Mutating a minibinder against a bacterial response regulator

The target is a bacterial response regulator transcription factor.

Target sequence: MRGTSRSWRPPPFPEEALTEKEHRVLDLLAQGMTNKQIGAAVFLAEGTVKNYVSRIMEKLHAHTRTELALRAARRR

Starting binder sequence: PSELARIAIKVLRNNPAPPKEVARDFKRAIPLLESPEDRKALRKAYRKTAREMKKDHPKDARKLLRAIREDAAAEGDEDEEEAEEEEENN

Predicted starting complex, target first:
Amino acid sequence: MRGTSRSWRPPPFPEEALTEKEHRVLDLLAQGMTNKQIGAAVFLAEGTVKNYVSRIMEKLHAHTRTELALRAARRR
Amino acid sequence: PSELARIAIKVLRNNPAPPKEVARDFKRAIPLLESPEDRKALRKAYRKTAREMKKDHPKDARKLLRAIREDAAAEGDEDEEEAEEEEENN
Repeated sequence: MRGTSRSWRPPPFPEEALTEKEHRVLDLLAQGMTNKQIGAAVFLAEGTVKNYVSRIMEKLHAHTRTELALRAARRR
Repeated sequence: PSELARIAIKVLRNNPAPPKEVARDFKRAIPLLESPEDRKALRKAYRKTAREMKKDHPKDARKLLRAIREDAAAEGDEDEEEAEEEEENN
């Protein structure tokens, strides 16, 4: 949590970087957790987690959830 | 099996792809596993998924089974086909 800094940072254009919460969701997904389990860990509703997973897949060009999880786990 | 195989199987059980996409899911996941043992474990897990899909989605199940057989044959794991044939007859 680095939420106290107010320093302006240039937006990640033209790239779409993962937000801090998206990184957290991806890490839990790489452990094989369900959307319900992820939601419990990051305090999001299950449906909201589903939307995060979809955005992460788009940003990282992963075609399936299994592919995304394995690619993320291999990087750890 | 390694942690990678366990993760893939857990994702398959907890958040399966739609039936029409599951063969693609298998094809994209299997090359990310490094060892023959991990790939064999994943094929076994997807065969279970195919069996569960047969009632409501027989075409998708057949497509998945074909993809699994092709991968197993490429690695010389033909005994896996005998196990599936036996269950199919029941």

All structures and binding effects described here come from computer prediction rather than experiment.

The first variant carries Asp25→Asn and Arg28→Lys in binder helix 2. Asp25 hydrogen-bonds to target Thr64 and Thr66, while Arg28 hydrogen-bonds to target His63 and forms a salt bridge with Glu67. The variant is predicted to bind more weakly, so the starting design remains the current lead. Both new side chains still touch the target, but those polar bonds are gone. Asparagine lacks the charge that makes aspartate a strong acceptor for threonine hydroxyls, though either mutation could be responsible.

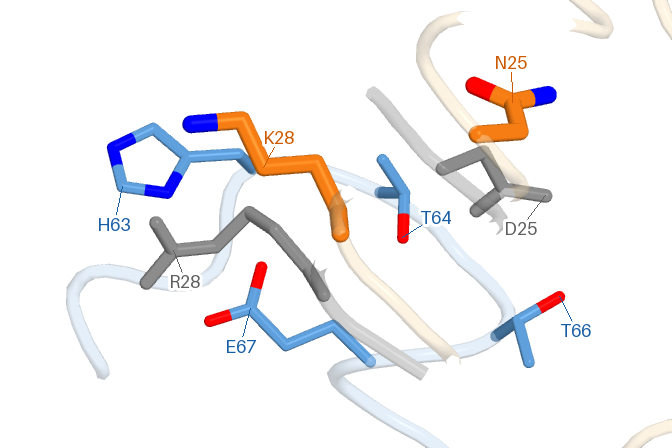
Asp25→Asn and Arg28→Lys near target His63, Thr64, Thr66 and Glu67, with old side chains gray, new ones orange and target residues blue. Each close-up shows one of several predicted models, with close polar atoms joined by dashes; the discussion ignores those that don't recur across predictions.

Next, Arg28→Ala is paired with Leu33→Tyr, in the loop after helix 2, where the leucine rests on target Leu70. Computed binding goes down sharply. No reliable bound structure emerges, so we can only suppose that alanine leaves a gap or that tyrosine is too bulky.

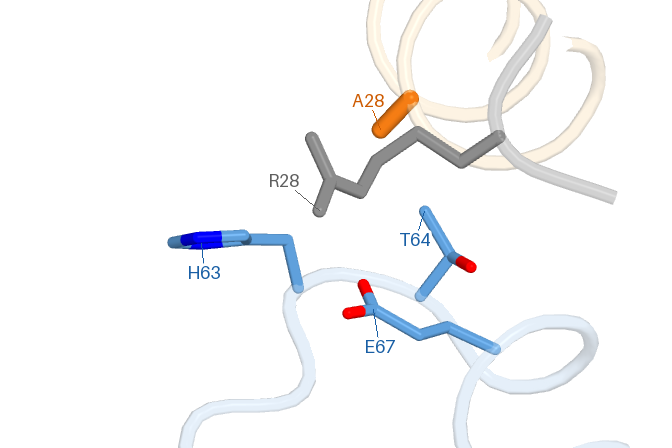
Arg28→Ala with target His63, Thr64 and Glu67.

Glu81→Ala changes a residue in binder helix 5 that has no lasting contact with the target. It is predicted to be beneficial, and this variant becomes the current lead. The alanine makes no steady contact either, so the interface offers no explanation. Removing a charge from the binder's very acidic tail might help indirectly.

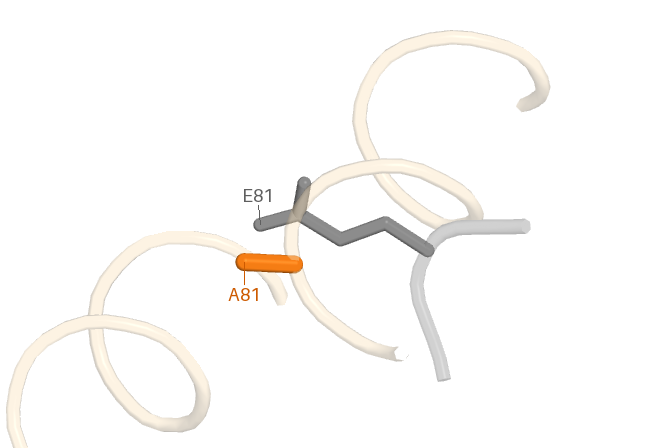
Glu81→Ala, with the old binder overlaid on the new pose and no target residue close enough to draw.

Glu3→Lys and Ala29→Val alter helices 1 and 2. In the current lead, Glu3 forms a salt bridge with target Arg76, and Ala29 sits against target Thr66. The pair comes out behind in the prediction. The charge reversal removes the salt bridge. Valine reaches target Glu67 as well as Thr66, but binder Asp25 loses its hydrogen bond to Thr66, suggesting that the branched side chain crowds this spot.

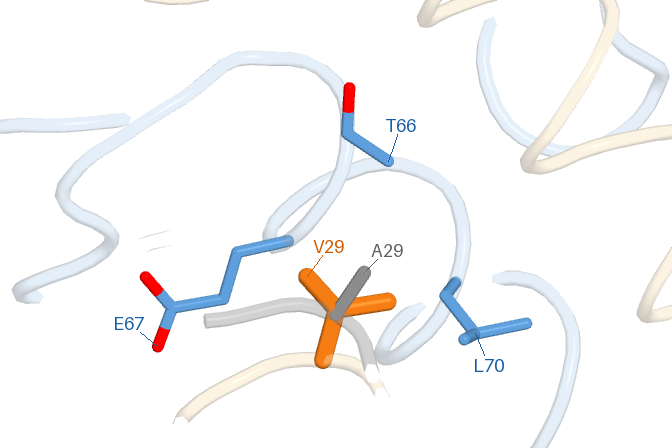
Ala29→Val with target Thr66, Glu67 and Leu70.

Arg24→Ile replaces a helix 2 residue lying against target His63, and Glu34→Asp shortens a loop residue paired with target Arg74. Together they are predicted to be neutral, and the current lead stays. Isoleucine loses touch with the target, while aspartate keeps the salt bridge, so the contact at position 24 appears dispensable.

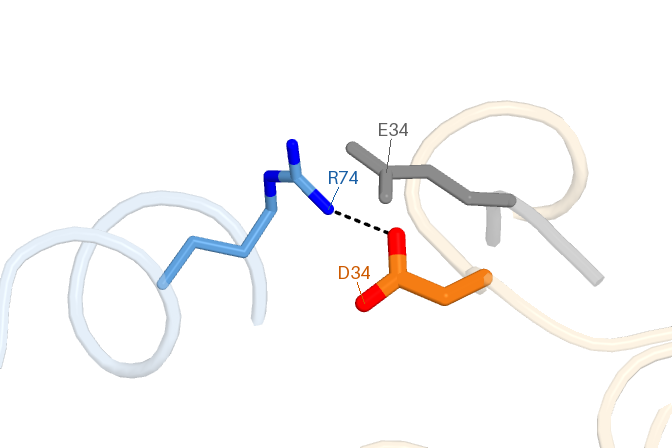
Glu34→Asp with target Arg74.

The following variant combines Arg28→Tyr with Leu32→Ala. Arg28 engages target His63 and Glu67, and Leu32, further along helix 2, touches target Glu67, Leu70, Arg71 and Arg74. Computed binding hardly moves, and neither mutation is kept. The tyrosine ring lies against target His63, Thr64 and Glu67, perhaps making up for the lost salt bridge. Alanine still meets target Leu70, and its backbone hydrogen-bonds to Arg74.

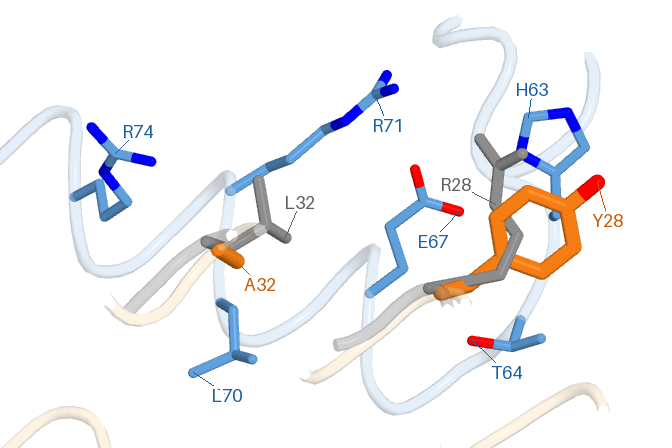
Arg28→Tyr and Leu32→Ala with target His63, Thr64, Glu67, Leu70, Arg71 and Arg74.

Arg28→Lys returns, now with Ala8→Asn in helix 1, where the alanine touches target Leu70. This combination is predicted to be severely damaging, and the binder has no dependable placement. A larger, polar group plausibly fits poorly against that leucine, but the lysine may share the blame.

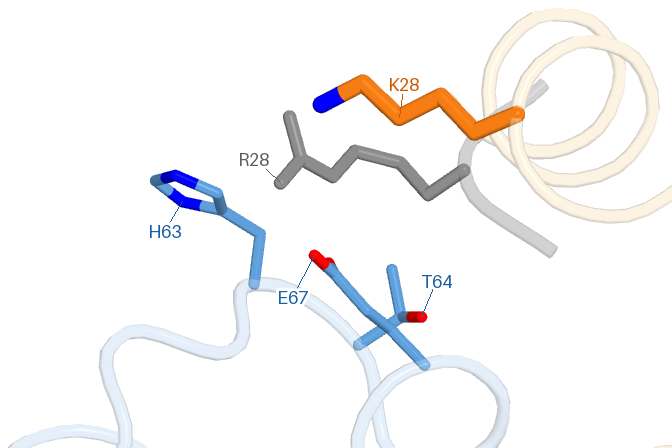
Arg28→Lys with target His63, Thr64 and Glu67.

Arg66→Lys in binder helix 4 comes with Ala81→Glu, which restores the original tail. Neither position holds a steady contact with the target. The variant is predicted to bind more weakly. Both new residues also stay clear, although binder Glu34 loses its salt bridge to target Arg74. The result agrees with the earlier preference for Ala81, without revealing its cause.

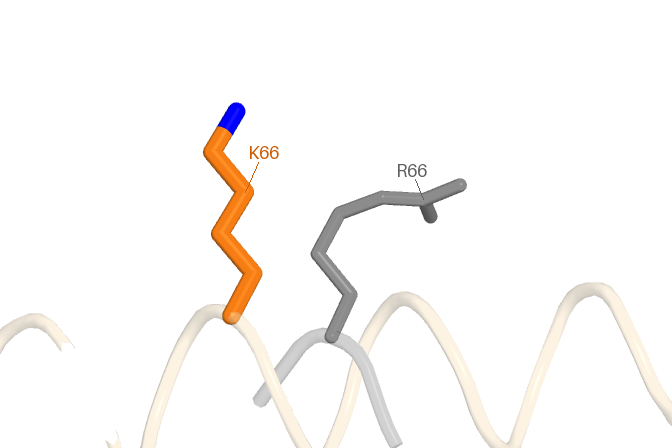
Arg66→Lys in the binder, with no target residue close enough to draw.

Lys10→Ile and Arg24→Ala replace residues that touch target Gly32 and His63, respectively. Computed binding goes down. Isoleucine stays against Gly32, alanine makes no lasting contact, and binder Arg28 loses its salt bridge to target Glu67. Since position 24 has lost contact before at no apparent cost, suspicion leans toward position 10 in helix 1, where a greasy side chain may suit the target's loop backbone poorly.

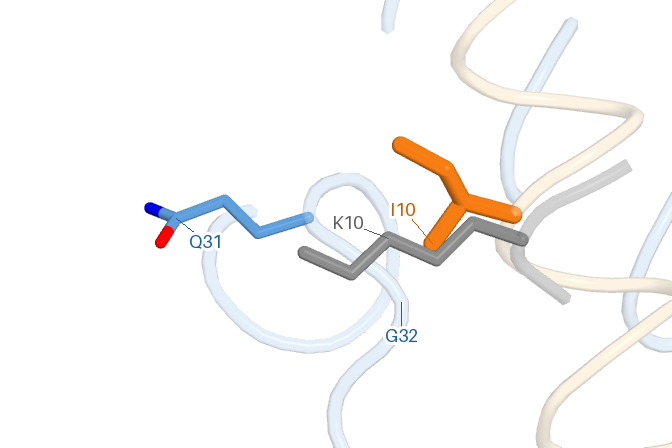
Lys10→Ile with target Gln31 and Gly32.

Leu32→Lys is tried with Glu34→Asp. The leucine covers the target helix around Leu70, and the glutamate pairs with target Arg74. The prediction puts this variant behind. Aspartate again keeps the salt bridge, but lysine retains only the Leu70 contact while gaining a backbone hydrogen bond to Arg74, and binder Leu33 leaves Leu70. Alanine made similar contacts in a neutral variant, so the likelier problem is positive charge near target Arg71 and Arg74.

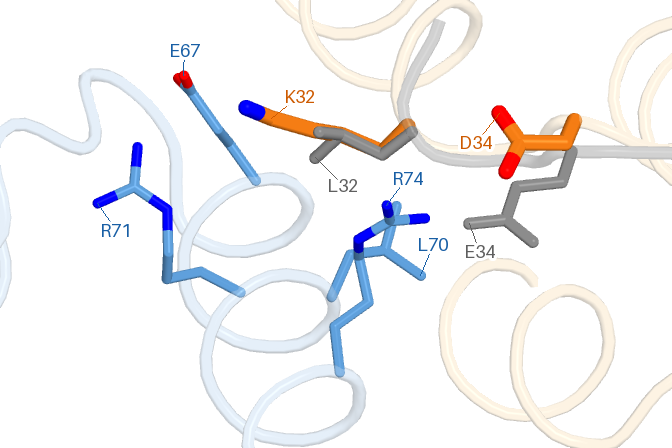
Leu32→Lys and Glu34→Asp with target Glu67, Leu70, Arg71 and Arg74.

Lys63→Arg affects a residue in binder helix 4 with no steady target contact. It is predicted to be neutral and is not retained. Arginine keeps the charge and also stays off the target. Binder Asn15 loses a hydrogen bond to the backbone of target Met33, with no evident cost.

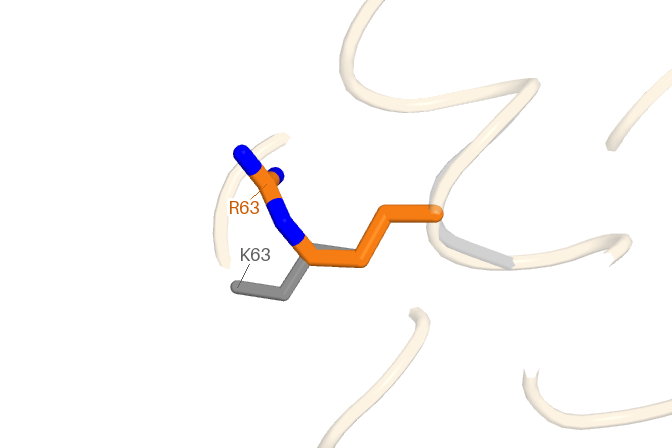
Lys63→Arg, with the old binder overlaid on the new pose and no target residue close enough to draw.

Leu4→Asp and Lys10→Gln both fall in helix 1. Leu4 nestles against target Leu70, Ala73 and Arg74, and Lys10 against target Gly32. The pair is predicted to be deleterious. Aspartate forms a salt bridge with Arg74, and glutamine hydrogen-bonds to the backbone of target Gln31, but the leucine's packing disappears, as does the contact of binder Leu32 with Arg74. New polar bonds probably cannot repay the loss of buried hydrophobic surface.

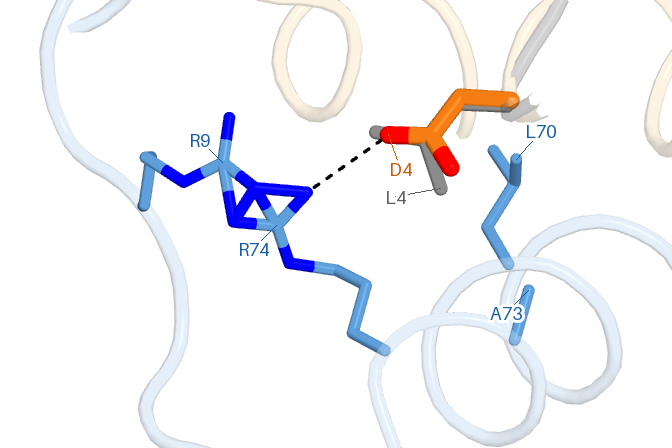
Leu4→Asp near target Leu70, Ala73 and Arg74, with the old binder overlaid on the new pose.

Arg24→Ile is now tested alone, replacing the arginine beside target His63. It is predicted to be tolerated, and the current lead is unchanged. Isoleucine again makes no steady contact, which supports the view that this arginine contributes little.

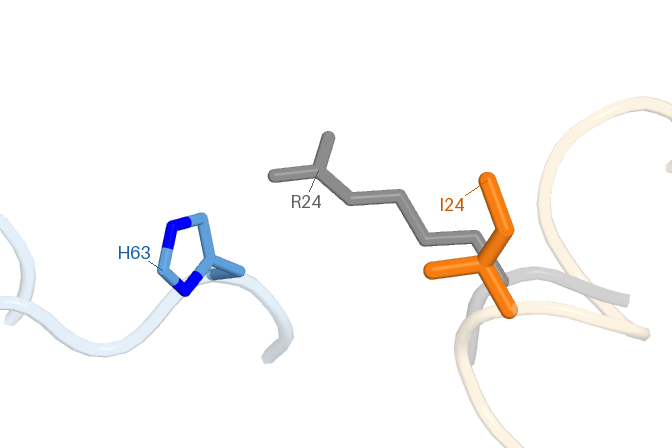
Arg24→Ile with target His63.

Arg28→His alters the partner of target His63 and Glu67, while Ala73→Gly changes a binder helix 4 residue with no stable contact. The variant comes out level in the prediction and is set aside. Glycine stays off the target. Histidine, like tyrosine earlier, lies against target His63, Thr64 and Glu67, so a flat ring seems able to stand in for arginine.

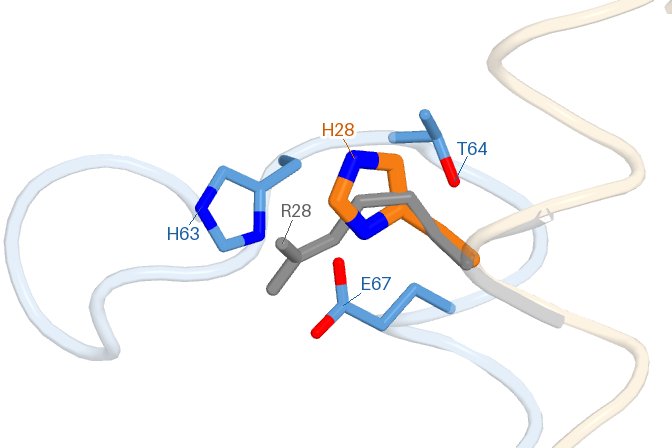
Arg28→His with target His63, Thr64 and Glu67.

Arg28→His appears again, with Val11→Thr in helix 1, where valine touches target Arg65 and Thr66. This variant is predicted to bind more tightly and becomes the current lead. Threonine keeps both contacts, and histidine sits as before. Binder Asn15 gains a hydrogen bond to target Arg65, while binder Glu34 loses its salt bridge. Threonine offers valine's shape with a hydroxyl that may suit these polar neighbors, although it is not tested alone.

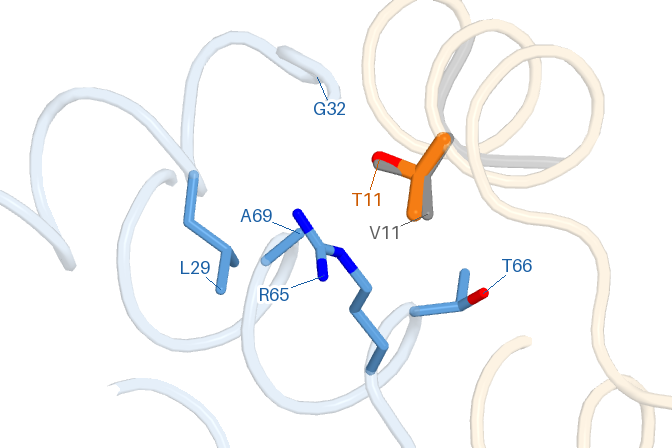
Val11→Thr with target Leu29, Gly32, Arg65, Thr66 and Ala69.

Asn14→Lys is combined with Leu33→Phe. Asn14, in helix 1, hydrogen-bonds to the backbone of target Gly32 and touches Thr34, while Leu33 meets target Leu70. Here computed binding goes down. Lysine keeps the Thr34 contact but loses the hydrogen bond. Phenylalanine still reaches Leu70, yet binder Ala29 separates from target Thr66, hinting that the ring displaces helix 2. Either effect could explain the decline.

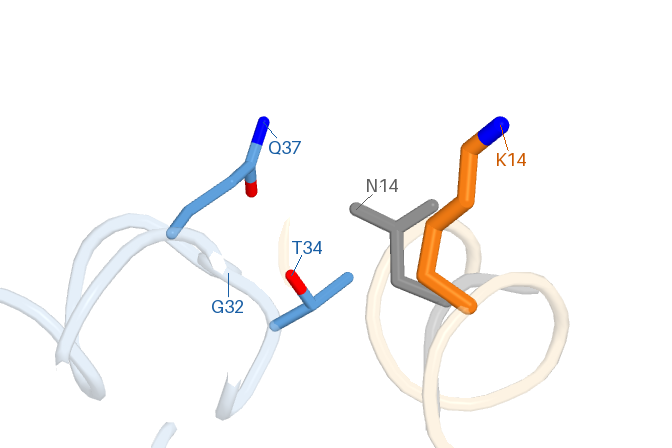
Asn14→Lys with target Gly32, Thr34 and Gln37.

Ala8→Gly and Leu32→Val shrink residues that both touch target Leu70, with Leu32 also reaching Glu67 and Arg74. The pair is predicted to be advantageous and is carried into the current lead. Glycine only grazes target Thr66 and Leu70. Valine contacts target Leu70, Arg71 and Arg74, with a backbone hydrogen bond to Arg74. Binder Ile7 now reaches target Ala73, and binder Thr11 reaches target Ala69. The smaller residues may together let the helices settle closer.

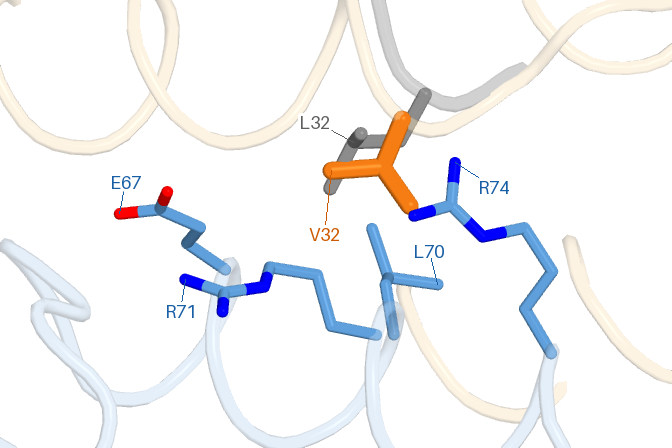
Leu32→Val with target Glu67, Leu70, Arg71 and Arg74.

Lys10→Tyr and Asn14→Thr face a target loop, where Lys10 now hydrogen-bonds to the backbone of Gln31 and Asn14 to that of Gly32. The variant is predicted to bind more weakly. Tyrosine touches Gly32 but loses the Gln31 bond, and threonine keeps the Gly32 bond but leaves target Thr34. Binder Asn15 picks up contacts with this loop, while Thr11 loses target Arg65. The original pair probably fits the loop better.

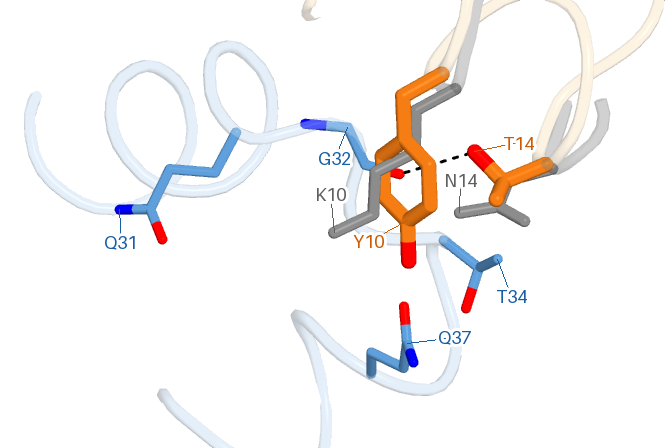
Lys10→Tyr and Asn14→Thr with target Gln31, Gly32, Thr34 and Gln37.

Arg24→Gln replaces an arginine that, in the current lead, hydrogen-bonds to the backbone of target His63. Computed binding is essentially unchanged, and the mutation is not adopted. Glutamine merely brushes target Thr64, so this hydrogen bond seems to be worth little.

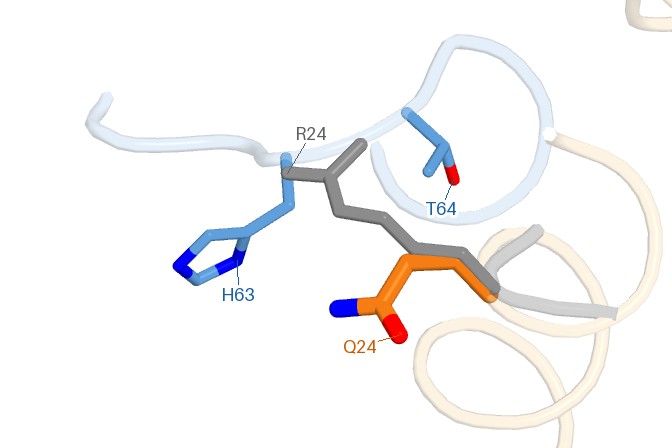
Arg24→Gln with target His63 and Thr64.

The best design overall carries Ala8→Gly, Val11→Thr, Arg28→His, Leu32→Val and Glu81→Ala. It is predicted to bind far more tightly than the starting design, with a confidently modelled interface.

Final binder sequence: PSELARIGIKTLRNNPAPPKEVARDFKHAIPVLESPEDRKALRKAYRKTAREMKKDHPKDARKLLRAIREDAAAEGDEDEAEAEEEEENN

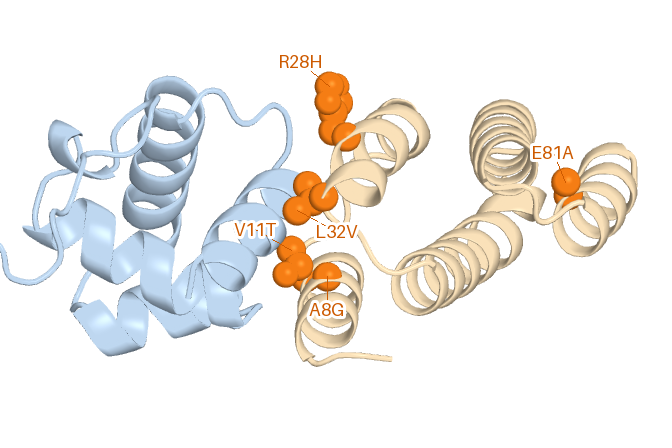
The final complex, with the target pale blue, the binder pale orange and side chains that differ from the start as orange spheres.

The predictions favor a binder whose first two helices fit closely around target Thr66 and Leu70, although paired mutations leave many individual preferences uncertain. Near target Leu70, Ala73 and Arg74, they favor hydrophobic residues at binder positions 4, 7 and 32, with little bulk at position 8. Threonine suits binder position 11 against target Arg65, Thr66 and Ala69, and alanine suits position 29.

Around this core, the predictions favor hydrogen bonding from binder Lys10, Asn14 and Asn15 to the target backbone from Gln31 to Met33, and from binder Asp25 to target Thr64 and Thr66. Binder position 28 accepts arginine or a flat ring over target His63 and Glu67. Position 24 is permissive, and alanine is preferred at the distant position 81.

The changes to avoid, judging from the variants predicted to bind more weakly, are charge at binder positions 4 or 32, extra bulk at 8 or 29, lysine or alanine at 28, aromatic rings at 33, and replacement of Lys10, Asn14 or Asp25.